The binder covered a mostly helical surface of a transcriptional regulator protein from the Rhizobium/Agrobacterium group, where small and nonpolar side chains lay among glutamates and arginines. Everything said here about binding, contacts and outcomes alike, comes from computed structure predictions rather than measurement.

Target sequence: METHRTERGADRVKQLVESAAELFLEQGYDAVSIDMVISRSGGSRRNVYDHFGGKEGLFIEAVTRLCADISAPLELLEIPKTGEFDRALTSFACSVLGIVLQPQALALHRLMASKGHQFPRLAQAIWFGGPENATRILASWIEPKQTDGQFRADISAFDLAEQFLSMLVMAPQLRGLVGIDRKPPDKAAIERLSEAAVKTFLQGVITSEAKDRG

Starting minibinder, 92 residues: MEEKMLKMLKEIKKARKLMEELFKEYGIDSLFAKEQIEVAKKAEEIAEELVEIAKKNPELEEEAFRELKKYFRRAETAFALFLVIAEFRIKN

Computed backbone of the complex, before any changes:
Amino acid sequence: METHRTERGADRVKQLVESAAELFLEQGYDAVSIDMVISRSGGSRRNVYDHFGGKEGLFIEAVTRLCADISAPLELLEIPKTGEFDRALTSFACSVLGIVLQPQALALHRLMASKGHQFPRLAQAIWFGGPENATRILASWIEPKQTDGQFRADISAFDLAEQFLSMLVMAPQLRGLVGIDRKPPDKAAIERLSEAAVKTFLQGVITSEAKDRG
Amino acid sequence: MEEKMLKMLKEIKKARKLMEELFKEYGIDSLFAKEQIEVAKKAEEIAEELVEIAKKNPELEEEAFRELKKYFRRAETAFALFLVIAEFRIKN
């Protein structure tokens, strides 16, 4: 009996958080009320206050859950150590664009652009789990190539990685954020954007010695 | 490489232990915070297995290290998100 009540209570809490996440992404923090959440999910005002301490606590729970869901694919990204640089880096770039341009990722970005300054710990965690993770993955691929002389070594691997990702992501992401692009780019568009960014980047980082060898 | 892998495993264990200590000490009543602890526990379990694979199979060491880095990142993210919830609950 207690097990069934505990499981039912946990399901109720999960439904509240899921409904809140949807509403916050759809309408922003200020427009969402506790009544709107319970109208969608079921439950009671007492459930929200007891489990979350109110709207702000519910927002923190909902948004951290969304961040974990969106960041999980970025954590699994890898770049082949062998093979042609342009193919390896293009594959990585396509994966990054495919993740960050999804509607939920853009909606989360809009929400945090408007409210992140009021929740600095949350904003830091999102940055760490998303953009910084992608940068560190790419930096760890770049660093050995600087050590062996294939890539320029006068700029740190982290800075080079951050420059690449900024060049790759900024325009298509901004277009999606402000509604100029209403749908994610199709596969062909993502490949075209990725290939162009990779070509520019490799021209700037491959040393003269590496070019002469092949 | 083994030294780097062992250091990463040690850091995952440290983060997981701290999350459990904070969760219990401050009575953090958050389903999501509890889920992040479970993510860190699973990452630790897998990281232990990867360290053992690398020790027993030198030809797989590089691949095991690459996989370990993924779970290390997952544990770091889980810890960062746990701290968001914990900080909010402790202050309020």
């Amino acid at each position: 009996m207690e097990t069934h009540r505990t499981e039912r209570g946990a399901d109720r809490v999960k439904q509240l958080v899921e409904s809140a996440a949807e509403l916050f992404l759809e309408q922003g923090y200020d427009a969402v009320s506790i009544d709107m959440v319970i109208s969608r999910s079921g439950g009671s005002r007492r459930n929200v206050y007891d489990h979350f301490g109110g709207k702000e606590g519910l927002f923190i729970e909902a948004v951290t859950r969304l961040c974990a869901d969106i960041s999980a694919p970025l954590e699994l990204l890898e770049i082949p150590k062998t093979g042609e640089f342009d193919r390896a880096l293009t594959s990585f770039a396509c994966s990054v664009l495919g993740i960050v341009l999804q509607p939920q990722a853009l909606a989360l970005h809009r929400l945090m652009a408007s409210k992140g300054h009021q929740f600095p710990r949350l904003a830091q965690a999102i940055w760490f789990g998303g953009p910084e993770n992608a940068t560190r993955i790419l930096a760890s691929w770049i660093e050995p190539k600087q050590t062996d002389g294939q890539f320029r070594a006068d700029i740190s691997a982290f800075d080079l990685a951050e420059q690449f990702l900024s060049m790759l992501v900024m325009a298509p992401q901004l277009r999606g954020l402000v509604g100029i692009d209403r749908k994610p780019p199709d596969k062909a568009a993502i490949e075209r954007l990725s290939e162009a960014a990779v070509k520019t980047f490799l021209q700037g980082v491959i040393t003269s010695e590496a070019k002469d060898r092949g | 490489m083994e030294e780097k892998m062992l250091k990463m495993l040690k850091e995952i264990k440290k983060a997981r232990k701290l999350m459990e200590e904070l969760f219990k000490e401050y009575g953090i009543d958050s389903l999501f915070a509890k889920e992040q602890i479970e993510v860190a526990k699973k990452a630790e379990e897998i990281a232990e297995e990867l360290v053992e694979i690398a020790k027993k199979n030198p030809e797989l060491e590089e691949e095991a290290f690459r996989e370990l880095k993924k779970y290390f990142r997952r544990a770091e993210t889980a810890f960062a998100l746990f701290l968001v919830i914990a900080e909010f609950r402790i202050k309020n």

The binder's third helix supplied most of the starting interface. Its Leu81, Val84, Ile85 and Phe88 lay along the target helix bearing Ile60, Thr64 and Ala68, with salt bridges on either side. Each step modified the template, meaning the best design so far.

Step 1 combined R66K, E67N and L81I and was computed to be unfavorable. Binder Lys66 gained a salt bridge to target Glu78, and Asn67 removed a like charge near it. However, binder Ile81 kept target Thr64 but lost Ala68, as did binder Phe32. Poorer packing may have outweighed the improved charge pairing.

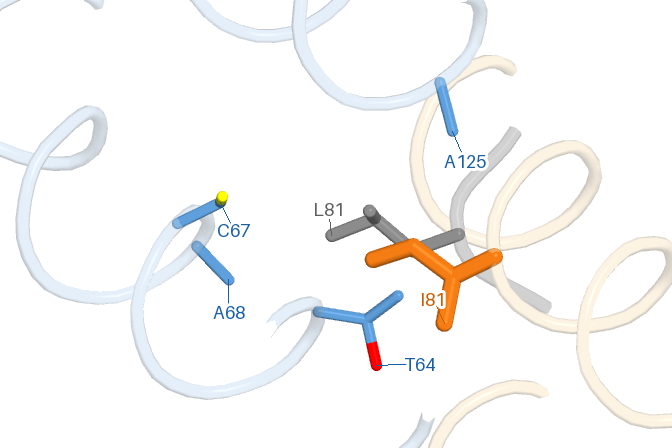
L81I beside target Thr64 and Ala68, with the old side chain gray, the new one orange and target residues blue. In every panel, a dashed line is a polar contact in that particular model; only those that persist from model to model count as bonds in the text.

Step 2, with S30D, E35M, E67D and R74K, was computed to be strongly unfavorable. The binder could not be placed reliably, so its new contacts were unknown. Its loop residue Ser30 had hydrogen-bonded to target Glu61, which an aspartate might repel.

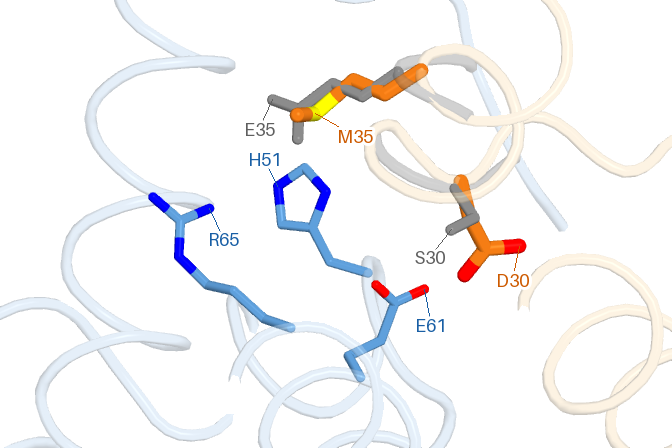
S30D and E35M near target His51, Glu61 and Arg65.

In step 3, K34A, K69Q, A80Q and F88Y were computed to be favorable and entered the template. Binder Tyr88 retained the phenylalanine's packing, while its hydroxyl allowed hydrogen bonds to target Glu56 and the Gly57 backbone. Binder Gln80 reached target Phe128 as well as Ala125, whereas Ala34 and Gln69 made no lasting contact. The gain plausibly came from position 80, position 88 or both.

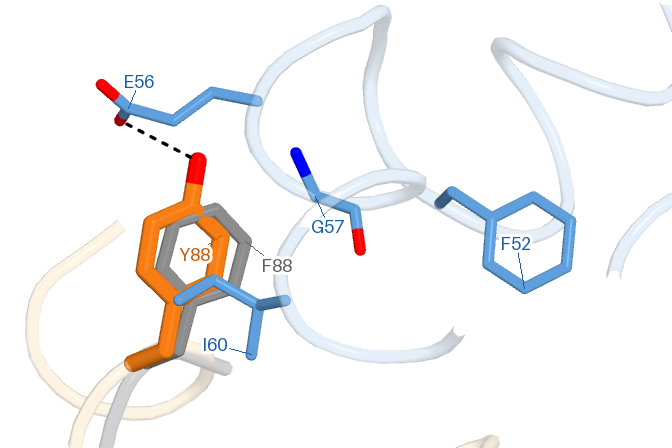
F88Y among target Glu56, Gly57 and Ile60.

K70Y, T77E and Y88N gave a strongly unfavorable prediction in step 4, with no dependable binding arrangement. Possible causes included losing the ring at binder position 88, removing the lysine paired with target Glu78, and placing an acid where binder Thr77 had hydrogen-bonded to target Glu75.

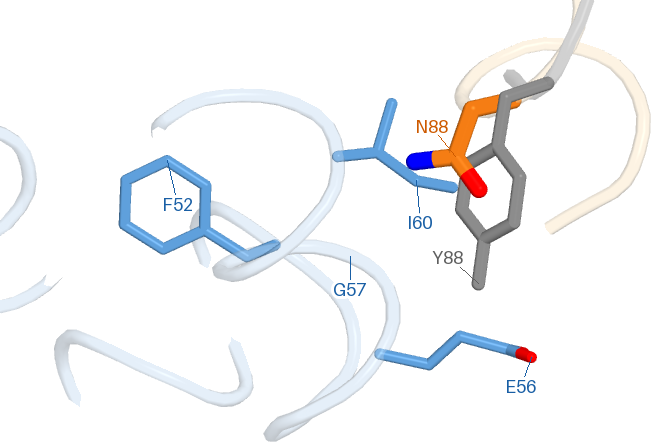
Y88N among target Glu56, Gly57 and Ile60.

Step 5 introduced D29E, E62D, L81Y and I85Y, which were computed to be about neutral and were not kept. Binder Tyr81 added packing against target Cys67 and Ala125, and binder Tyr85 hydrogen-bonded to target Glu61. Meanwhile, binder Arg73 and Thr77 lost their hydrogen bonds to target Glu75, perhaps cancelling those gains. The exchanged acids made little contact.

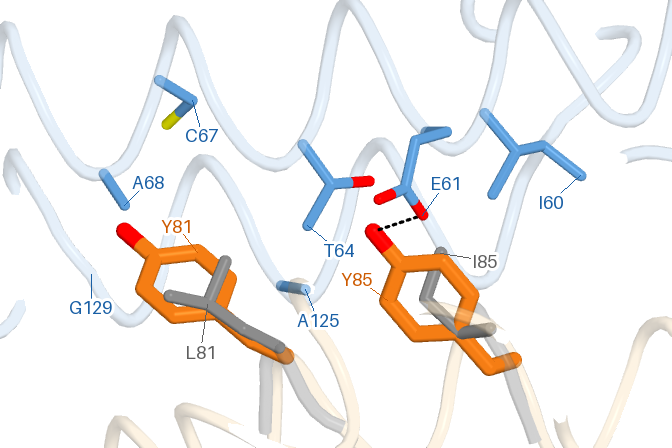
L81Y and I85Y facing target Glu61, Thr64, Cys67 and Ala125.

For F32V and I85V in step 6, the computed outcome was favorable, and both were carried forward. Binder position 32 traded target Ala68 for Glu61 while keeping Thr64 and Arg65, and position 85 retained only Thr64. Elsewhere, binder Leu31 gained target Lys14, and binder Leu81 gained target Cys67. The smaller side chains may have let the helices settle together better.

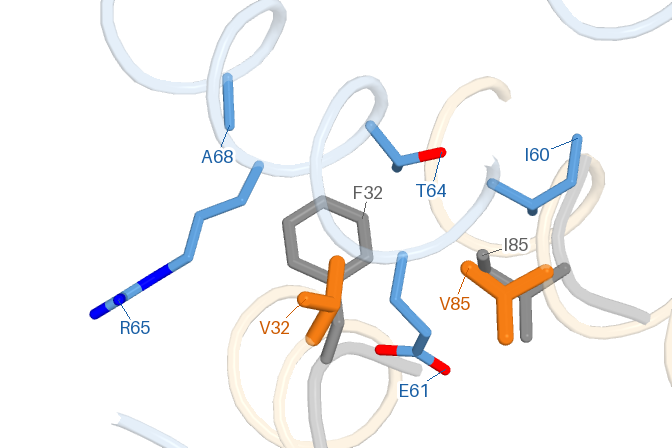
F32V and I85V near target Glu61, Thr64 and Arg65.

Step 7 brought S30G, K70R, E76R and R89L, a set computed to be strongly unfavorable. Target Glu61 lost both its hydrogen bond from binder Ser30 and its salt bridge from binder Arg89. Binder Arg70 preserved the pairing with target Glu78, but Arg76, though hydrogen-bonded to target Asn133, turned a salt bridge with target Arg136 into a meeting of like charges.

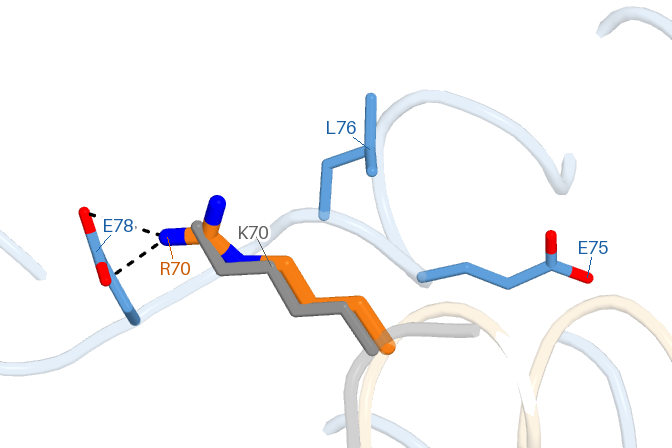
K70R beside target Glu75, Leu76 and Glu78.

The L83E and V85Q pair in step 8 was computed to be unfavorable. Binder Glu83 formed a salt bridge with target Arg121, but binder Glu87 lost its own. Binder Gln85 hydrogen-bonded to target Glu61, Thr64 and the Ile60 backbone, while binder Tyr88 lost its bond to target Glu56. The new bonds may not have repaid the cost of taking polar groups out of water.

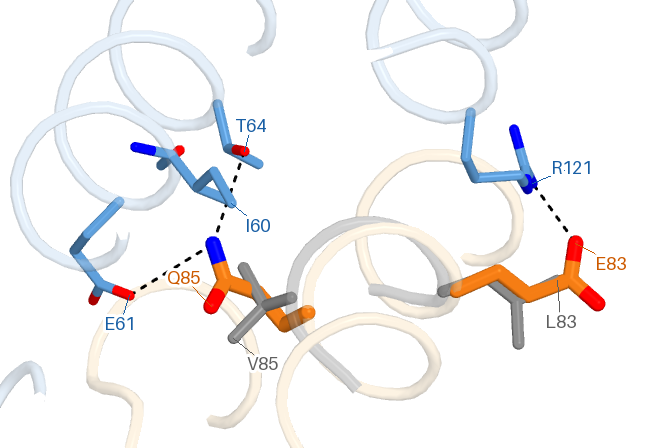
V85Q and L83E near target Glu61, Thor64 and Arg121.

In step 9, E35P, R73F and E76D drew an unfavorable prediction. Binder Pro35 gave up a salt bridge to target Arg65 and may have strained the second helix. Binder Phe73 rested against target Arg136 and Ile137 but could not replace the arginine's hydrogen bonds to the target backbone at Glu75 and Leu77. Binder Asp76 stayed paired with Arg136.

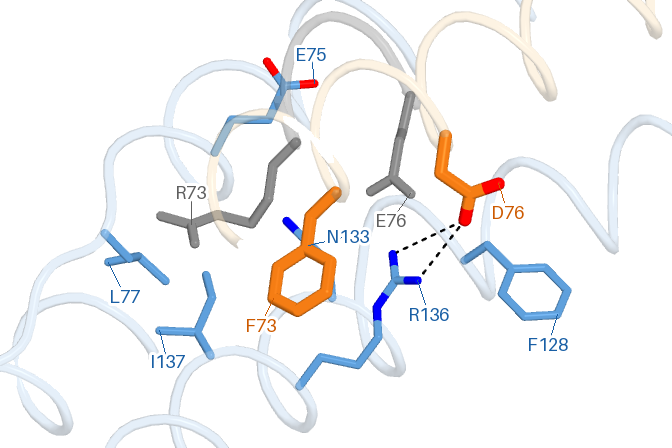
R73F and E76D among target Glu75, Leu77, Arg136 and Ile137.

Step 10 tested R73T and Q80D, together computed to be unfavorable. Binder Thr73 touched target Asn133 but lacked the arginine's bonds to the backbone, and binder Asp80 kept target Ala125 but lost Phe128. Both replacements may have been too short.

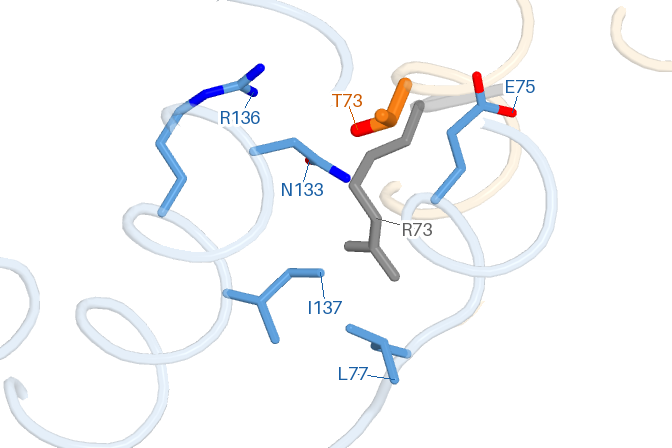
R73T near target Glu75, Leu77 and Asn133.

With E62L and L81R, step 11 was computed to be unfavorable. Binder Leu62 forfeited a salt bridge to target Lys81. Binder Arg81 reached target Ser71 and Glu75 but left Cys67, and binder Arg73 lost its bond to the Glu75 backbone. The added arginine may have disturbed a site that already had basic partners.

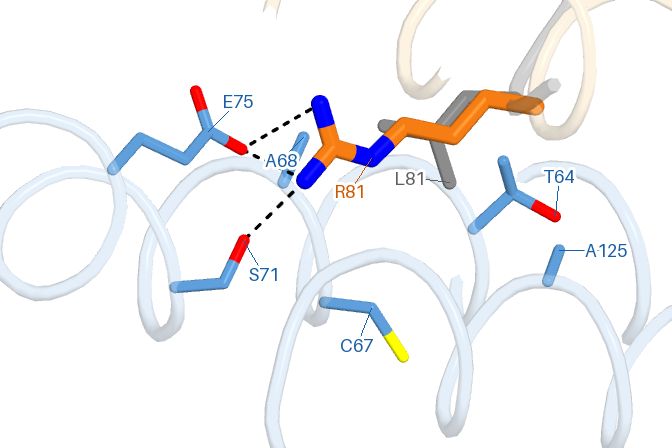
L81R beside target Cys67, Ala68, Ser71 and Glu75.

R73A and L81Q followed in step 12, and the computed result was strongly unfavorable. Binder Ala73 lost the arginine's hold on the target backbone and Ile137, and binder Gln81 no longer met target Cys67. The salt bridge from binder Arg74 to target Glu75 also disappeared, suggesting wider loosening along the helix.

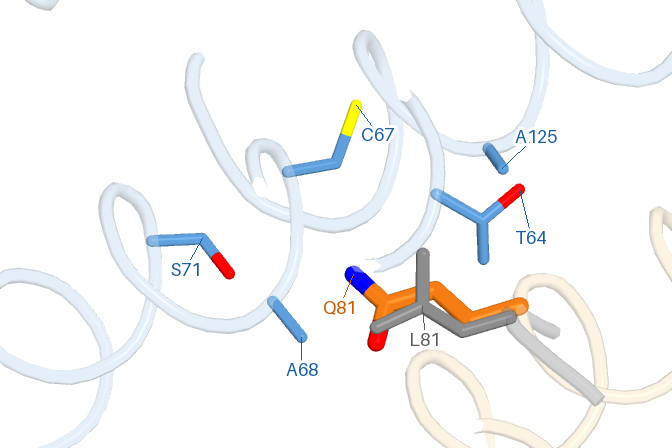
L81Q beside target Thr64, Cys67 and Ala68.

Step 13 joined L31I, E35R, R66Y and V85A and was computed to be strongly unfavorable. Binder Arg35 set a positive charge beside target Arg65, formerly a salt-bridge partner, and binder Ala85 lost the packing on target Thr64. These changes probably outweighed a new hydrogen bond from binder Tyr66 to target Lys81. Binder Ile31 kept the leucine's contacts.

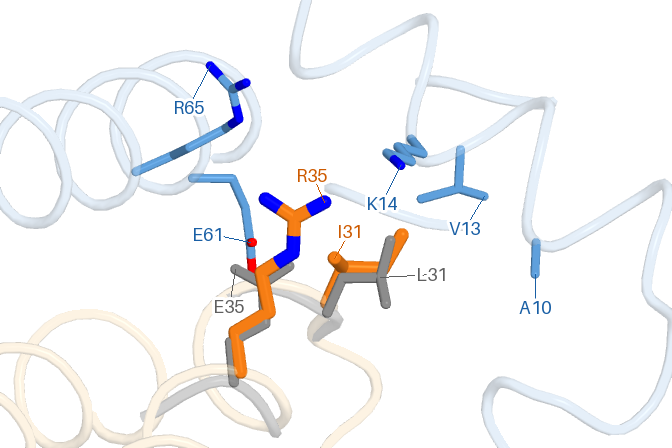
L31I and E35R near target Val13, Lys14 and Arg65.

For step 14, comprising S30N, V84Q and R89H, the prediction was strongly unfavorable, and no trustworthy complex emerged. As in step 7, both polar partners of target Glu61 had been replaced. A polar amide had also succeeded binder Val84, which had lain against target Arg121 and Leu122. Either change could have contributed.

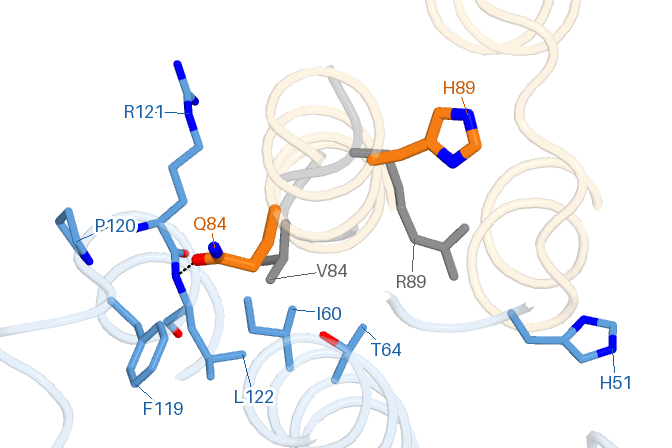
V84Q and R89H near target His51, Arg121 and Leu122.

The substitutions of step 15, V32L and R66Q, were computed to be unfavorable. Binder Gln66 removed a like charge near target Lys81, but binder Leu32 lost target Glu61 and binder Leu81 lost target Cys67. This partly reversed the contact changes of step 6, hinting that compact valine fitted position 32 better.

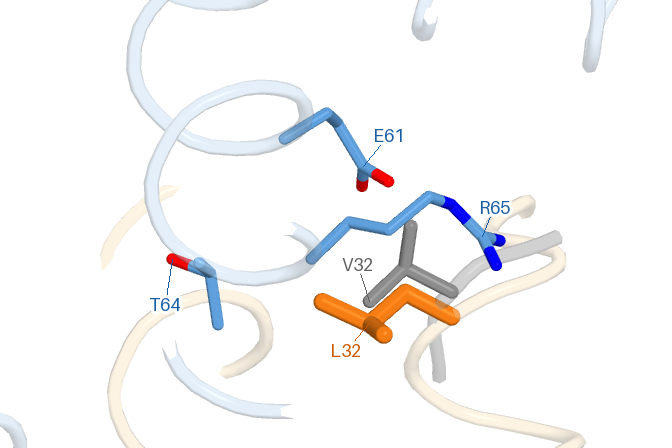
V32L facing target Glu61, Thr64 and Arg65.

Step 16 applied L31E, V32E and Y88F, with an unfavorable computed outcome. Binder Phe88 kept the ring packing but lacked the tyrosine's hydrogen bonds. Binder Glu32 paired with target Arg65 while binder Glu35 lost that pairing, and binder Glu31 exchanged target Lys14 for Ala10. The acids apparently offered little to offset the missing hydroxyl.

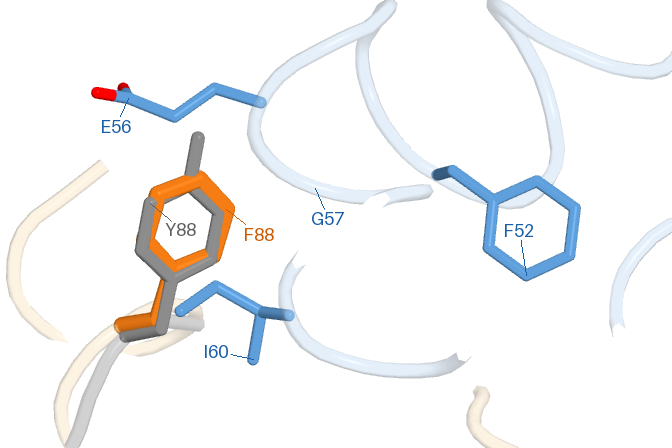
Y88F among target Glu56, Gly57 and Ile60.

In step 17, Q36A and V84W were computed to be strongly unfavorable. Binder Gln36 had only grazed the target. Binder Trp84 added contacts with target Ile60, Thr64 and Phe119, while binder Thr77 lost its hydrogen bond to target Asn133. The contacts did not explain so large a decline, though the bulky indole may have shifted the helix.

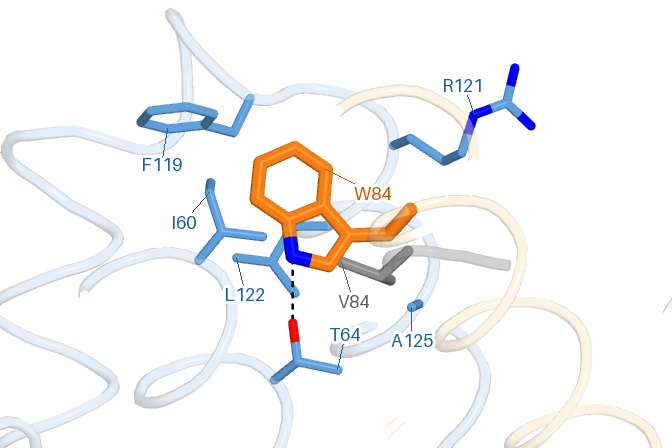
V84W among target Ile60, Thr64, Phe119 and Leu122.

Step 18 made L31I, F72H and E76G, which were computed to be favorable and joined the template. Binder Ile31 still lay against target Val13 and Lys14, His72 had no persistent contact, and Gly76 gave up a salt bridge to target Arg136 and most contact with target Phe128. Binder Glu35 gained packing on target Arg65, but the contacts offered no clear reason for the improvement.

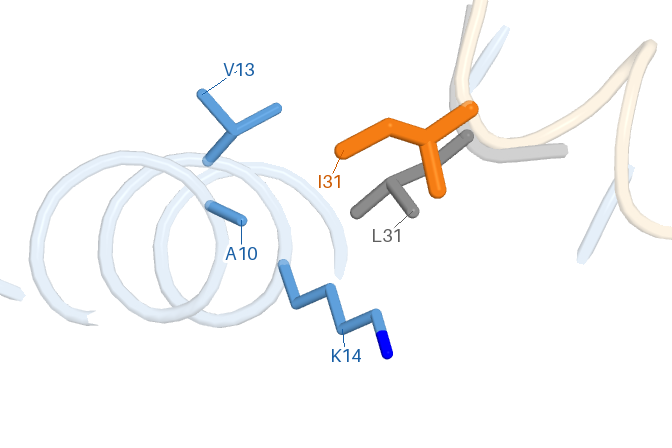
L31I beside target Ala10, Val13 and Lys14.

This design was the best overall and was computed to be far more favorable than the start. It carried L31I, F32V, K34A, K69Q, F72H, E76G, A80Q, I85V and F88Y.

Final sequence: MEEKMLKMLKEIKKARKLMEELFKEYGIDSIVAAEQIEVAKKAEEIAEELVEIAKKNPELEEEAFRELQKYHRRAGTAFQLFLVVAEYRIKN

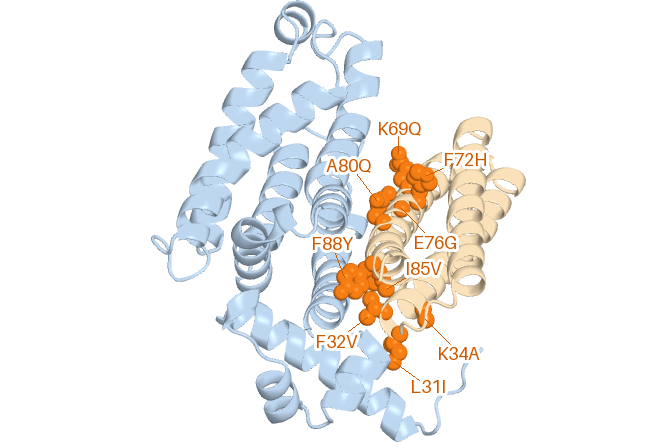
The final complex, with the target pale blue, the binder pale orange and side chains that differ from the start as orange spheres.

Because substitutions always came in groups, preferences at single positions remained inferences. Around target Thr64, the predictions favored modest nonpolar side chains on the binder: valines at 32, 84 and 85 and leucine at 81. They also favored leucine or isoleucine at 31, a glutamine at 80 long enough to reach target Phe128, and a tyrosine at 88 for both packing and hydrogen bonding.

Around that core, the favored designs paired binder Ser30 and Arg89 with target Glu61, binder Lys70 with target Glu78, and binder Arg74 and Thr77 with target Glu75. Binder Arg73 held the target backbone, while binder Glu35 and Glu87 met target Arg65 and Arg121. The predictions disfavored sets that replaced binder Arg73, stripped target Glu61 of its partners, faced target arginines with new positive charges, or put glutamine or charged residues in the core or tryptophan at 84, even when these added contacts.